The target was a DUF306 domain-containing protein from Flavobacterium.

Target sequence: MKKIIAIFSITAIALTGCRSAKATQPMDLLTANVWELSSINGKAVDAASNRNGLPTASFNTELKISGNGGCNTYSGSYNLNEDGGINISQIMSTKMFCEGSIENEYFKELGKVNMAKIYKNKLTLMEGVEERLVFVPKK

Starting nanobody, numbered sequentially rather than by an antibody scheme: EVQLVESGGGLVQPGRSLTLSCAASGSISGSYLLGWYRQAPGKQRELVAAILYGRTSYADSVKGRFTISRDNAKNSIYLQMNSLRPEDTALYYCARERLLHGDQSYWGQGTQVTVSS

Structure prediction before any mutation:
């Protein structure tokens, strides 16, 4: 009596291979870097003019923002929708005084932005069509 | 991949109107910023008008004079430019952008608008 060997390999249809082309979620790009300010309201910033450090922003998956404002450390909250709408609120900072710091302008603009764009490794925070803050990845 | 082709630019006198058109080779429906940028010689490119989810936004320099619109059936984006001024002279680009996915953003080659007497 010959055995019937009918072993059909279930070919795992890896058409869930969308995982290999996994769509980048909005928060993945935003949270991937510590962002260092490169310009504010079209005006370049540099380390020579900002001896206490350039402003930074880090966004985490718990909808919190933190960083250095150019003088003080700060934290706050953010919301992000899938099409780039952003709101940054509840900014709190330490209270050191630094002469000539851009910190007050930075915090003012940070509270006014409503759109986020990431393109060519730059983060641009916008108020409507106006580019208010431009960041690059901190190395 | 989407191609965008602008048309409707030209030389006009101050105070006149132009309509720019942008034909897209793919859908403009969805979660896109639809925008018109301009770049004058020696200046940085600026976003002057945008649509995102039916909300429009304009740069202060064009607010009240320019109107952005779209026709999803024709995959077209428009810029109505009224009361043109010499400072509106620029190369105008349309864009379809994914704000947080810049590798899915596309730009046209531009159409020249020149406003002079």

All structures here were computed, so every effect on binding is a prediction, not a measurement.

Round 1 changed Y to R at position 53, in the binder's CDR2, and was predicted to bind better. The tyrosine had rested against target D83, whereas the arginine only grazed it. A positive charge near the acidic target residues E82 and D83 may have helped even without close contact. This variant became the template, the best design so far and the base for further substitutions.

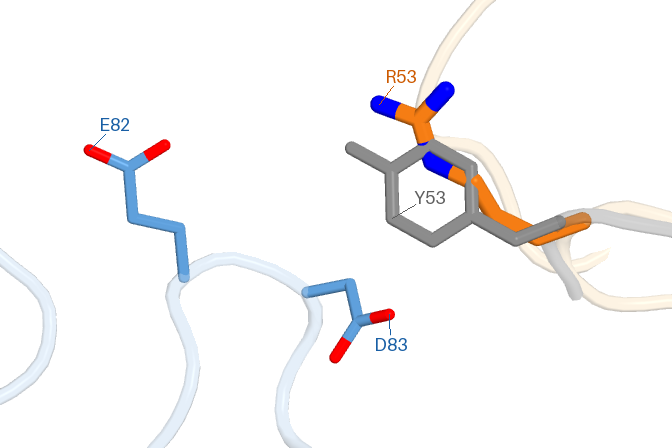
Y to R at position 53, with the old side chain in gray, the new one in orange, and target E82 and D83 in blue. The close-ups each come from a single predicted structure, whose polar contacts are dashed; a bond that most other predictions lack is treated as absent in the text.

Round 2, L to P at position 100 in CDR3, was a predicted loss. The leucine had nestled among target P26, L80, G84, A116, K117 and I118, and proline kept only the packing against P26 and G84. Proline made a backbone hydrogen bond to target I118, but neighboring binder L99 lost its own. The compact ring probably left the site underfilled and shifted the loop.

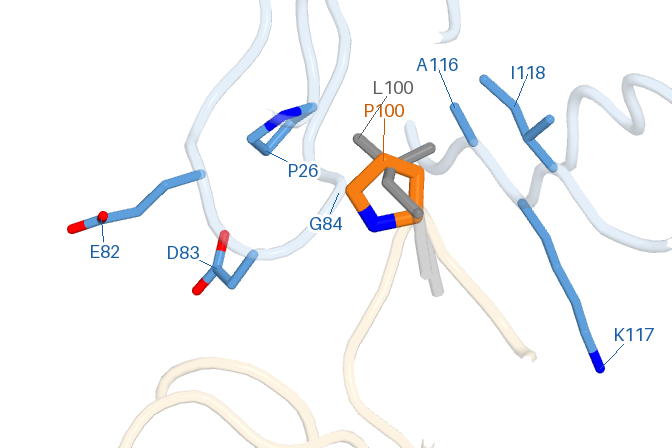
L to P at position 100, with target P26, G84, A116, K117 and I118.

In round 3, L to I at position 99 made predicted affinity fall sharply. Binder L99 had lain against target G84 and K117 while its backbone paired with I118. The variant could not be placed reliably on the target. Since the two side chains are equal in size, the likely issue was shape, as isoleucine branches right beside the backbone.

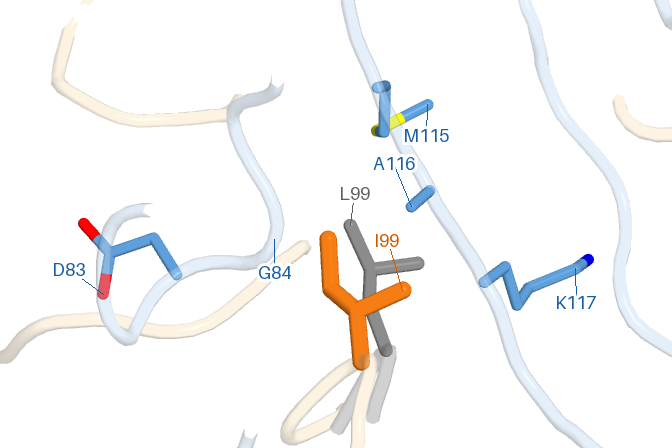
L to I at position 99, with target G84, M115 and K117.

Round 4 tried L to Y at position 100 and was predicted to bind far worse. No dependable binding mode emerged. Together with the proline result, this suggested that the largely nonpolar site around target P26, L80 and A116 fitted leucine closely and could not readily take a bulky ring with a hydroxyl.

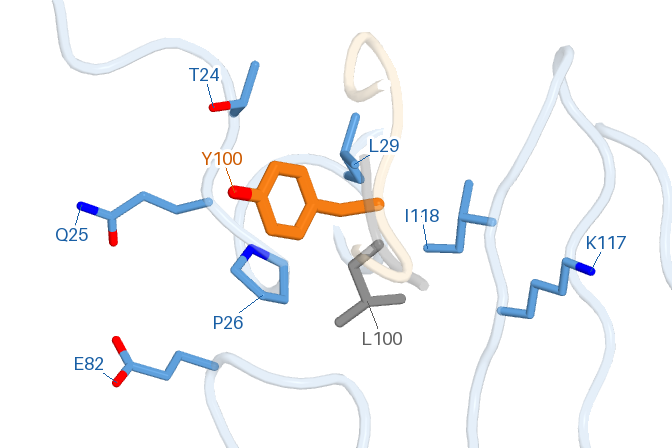
L to Y at position 100, with target P26, L29, K117 and I118.

Round 5 combined A to N at position 50 with L to Y at position 100, for a large predicted loss. Binder A50, in CDR2, had only brushed target V129, and the variant gave no trustworthy complex. The tyrosine had been very harmful in prediction by itself, so little could be learned about the asparagine.

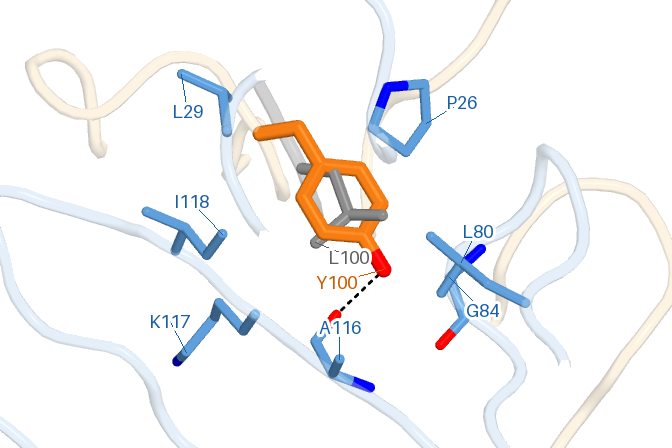
L to Y at position 100, with target P26, L80, A116 and I118.

In round 6, H to G at position 101 was predicted to be harmless, with binding about the same. This CDR3 histidine had touched target T24 and hydrogen-bonded to its backbone, while glycine made only glancing contact with target L29. Either those interactions were worth little or glycine's flexibility made up for them. The template kept H101.

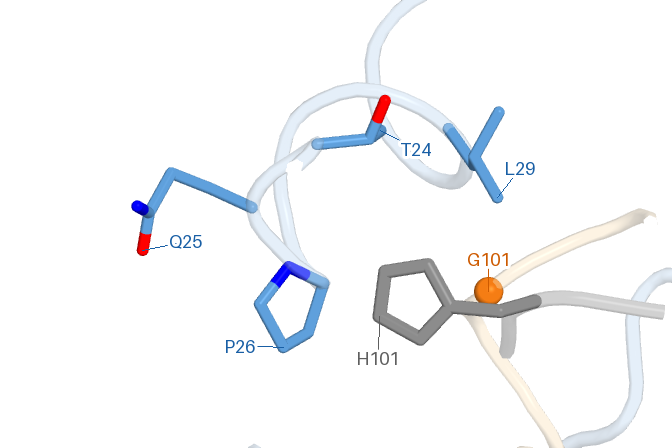
H to G at position 101, with target T24, Q25, P26 and L29.

Round 7 changed S to I at position 31, in CDR1, and predicted affinity rose sharply. The serine had made no lasting contact in the template, but isoleucine reached target E82 and D83. Even acidic residues offer backbone and methylene surface to pack against, and covering it plausibly explained the gain. I31 joined R53 in the template.

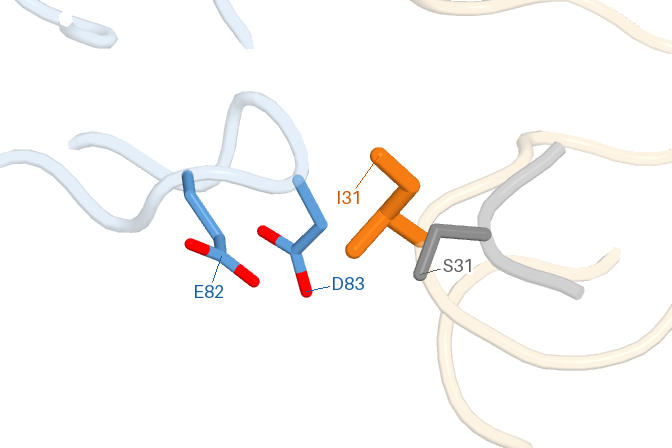
S to I at position 31, with target E82 and D83.

Round 8 paired L to S at position 99 with G to L at position 102 and was predicted to be very harmful. Both original residues had formed backbone hydrogen bonds with target I118, and binder L99 had also pressed against target G84, M115 and K117. The variant's placement was uncertain. Serine may have given up packing, or the new leucine may have crowded the backbone pairing, but the effects were not separated.

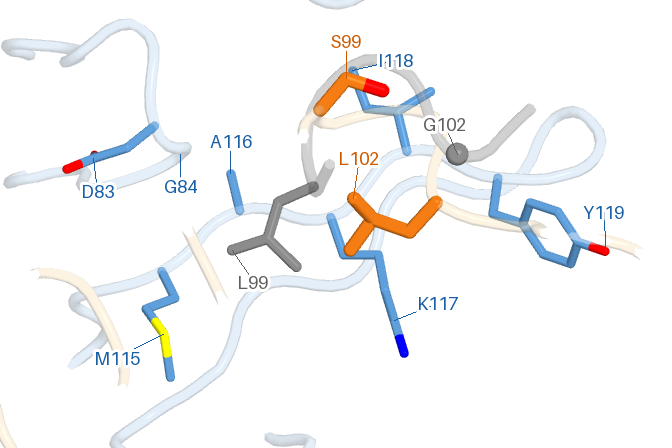
L to S at position 99 and G to L at position 102, overlaid on the template's pose, with target M115, K117, I118 and Y119.

With L to P at position 99, round 9 was predicted to bind worse. Proline retained the backbone bond to target I118 and the contacts with M115 and K117, while trading G84 for D83. Binder Y37 also gained a hydrogen bond to target K117. These contacts did not clearly explain the loss, though the ring may have strained the loop.

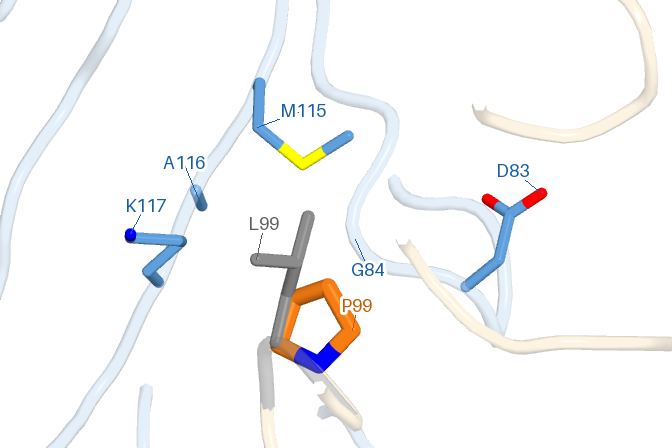
L to P at position 99, with target D83, G84, M115 and K117.

Round 10 introduced L to N at position 33 and A to L at position 50, and predicted affinity fell steeply. Binder L33, in CDR1, had leaned on target M115, and binder A50 had sat at the edge of target V129. With no reliable model of the variant complex, a polar group beside the methionine and excess bulk at position 50 both remained possible causes.

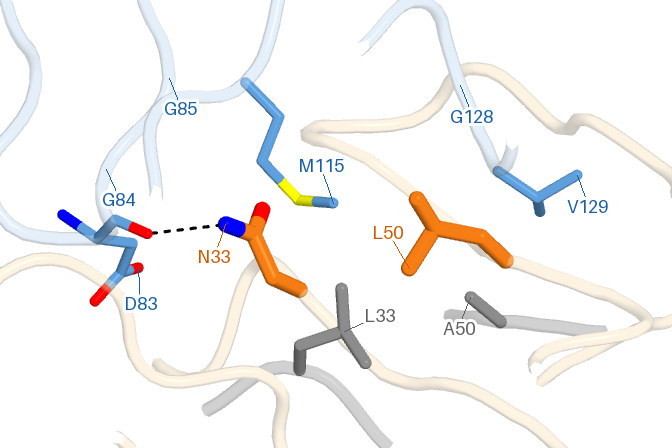
L to N at position 33 and A to L at position 50, with target M115, G128 and V129.

Round 11, A to D at position 50, brought a large predicted loss. Although the alanine had hardly met target V129, replacing it left the binder without a convincing position on the target. The site probably had little room for a larger group, especially a charged one next to nonpolar valine.

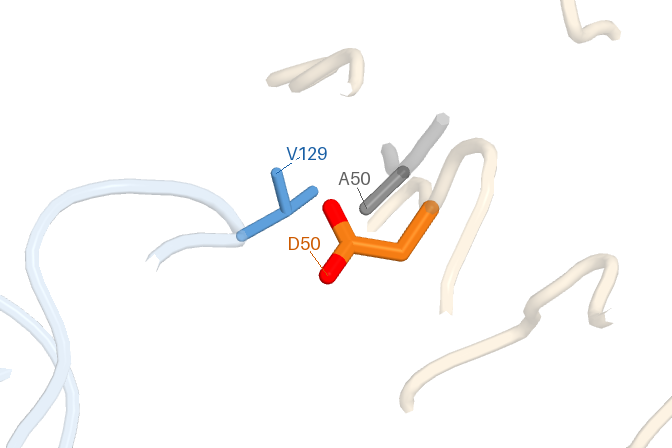
A to D at position 50, with target V129.

Round 12 made two substitutions, I to P at position 31 and H to S at position 101, and was predicted to bind worse. Proline still lay against target E82 and D83, as isoleucine had. Serine gave up the histidine's packing against target T24 and only skimmed L29. This round alone could not apportion the loss.

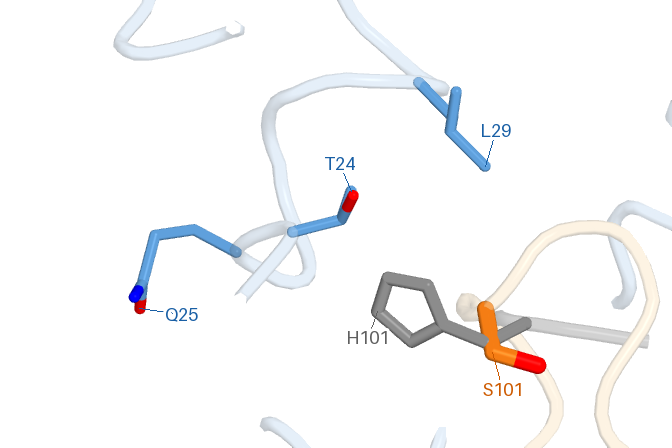
H to S at position 101, with target T24, Q25 and L29.

Round 13 tested H to S at position 101 alone, which was predicted to be harmful. Serine made only faint contact with target T24, L29 and I118, and a hydrogen bond gained between binder Y37 and target K117 did not compensate. Serine could therefore account for round 12, leaving the proline's effect unclear. Because glycine had been tolerated on the earlier template, lost packing was probably not the whole explanation.

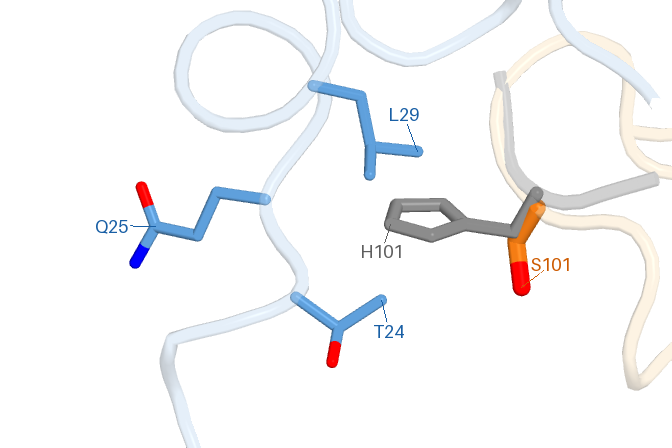
H to S at position 101, shown beside target T24, Q25 and L29.

Round 14 combined S to Y at position 57 with H to L at position 101, for a predicted gain. In CDR2, tyrosine kept the serine's contact with target G128 and extended to M115. In CDR3, leucine exchanged target T24 for Q25, P26 and L29. Both appeared to cover more nonpolar surface, but neither was tested alone, so the credit belonged to the pair. Both entered the template.

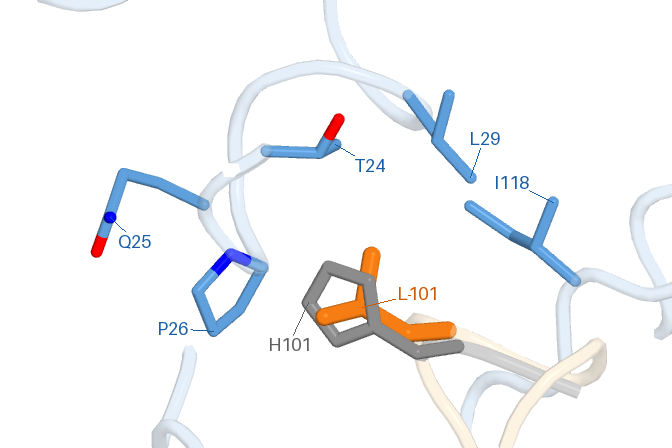
H to L at position 101, with target T24, Q25, P26 and L29.

In round 15, L to V at position 52 together with L to T at position 101 was predicted to bind far worse. Valine preserved the CDR2 contacts with target D83 and M115, but threonine lost the packing against Q25, P26 and L29, merely grazing T24 and L29. Elsewhere, binder I31 lost target D83, binder L33 lost target M115, and binder L100 traded target E82 for I118. The shorter side chains may have unsettled the wider interface, though their separate shares were unknown.

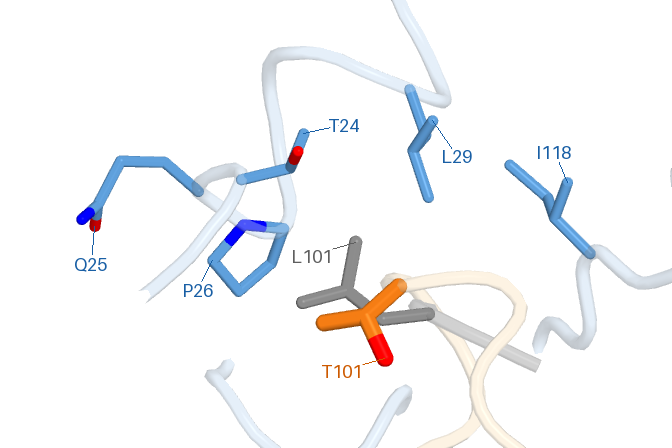
L to T at position 101, with target T24, Q25, P26 and L29.

The best design overall was the round 14 template, which carried I31, R53, Y57 and L101 and was predicted to bind far better than the start. Its interface was modeled with confidence, and there binder R53 lay against target N81 and formed a salt bridge with D83, which had not appeared in round 1.

Final sequence: EVQLVESGGGLVQPGRSLTLSCAASGSISGIYLLGWYRQAPGKQRELVAAILRGRTYYADSVKGRFTISRDNAKNSIYLQMNSLRPEDTALYYCARERLLLGDQSYWGQGTQVTVSS

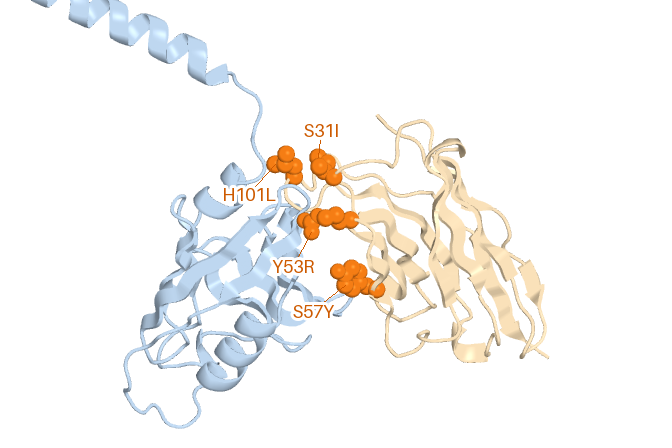
The whole final complex, with the target in pale blue, the binder in pale orange and the side chains that differ from the start as orange spheres.

Taken together, the predictions favored a binder anchored by CDR3, with the backbones of L99 and G102 hydrogen-bonded to target I118. Leucine was preferred at position 99, against target M115 and K117, and at position 100, among target P26, L80 and A116. Around that core they favored isoleucine at position 31 and arginine at position 53, both facing the target's acidic loop at E82 and D83. They also favored binder Y57 and L101 as a pair, reaching target M115 and the patch at P26 and L29, respectively. The best design kept leucines at positions 33 and 52 against target M115 and a small alanine at position 50.

The predictions argued against isoleucine or proline at position 99, proline or tyrosine at 100, aspartate at 50 and serine at 101. Asparagine at 33, leucine at 50, valine at 52, serine at 99, threonine at 101 and leucine at 102 also warranted caution, although each appeared only in a paired substitution.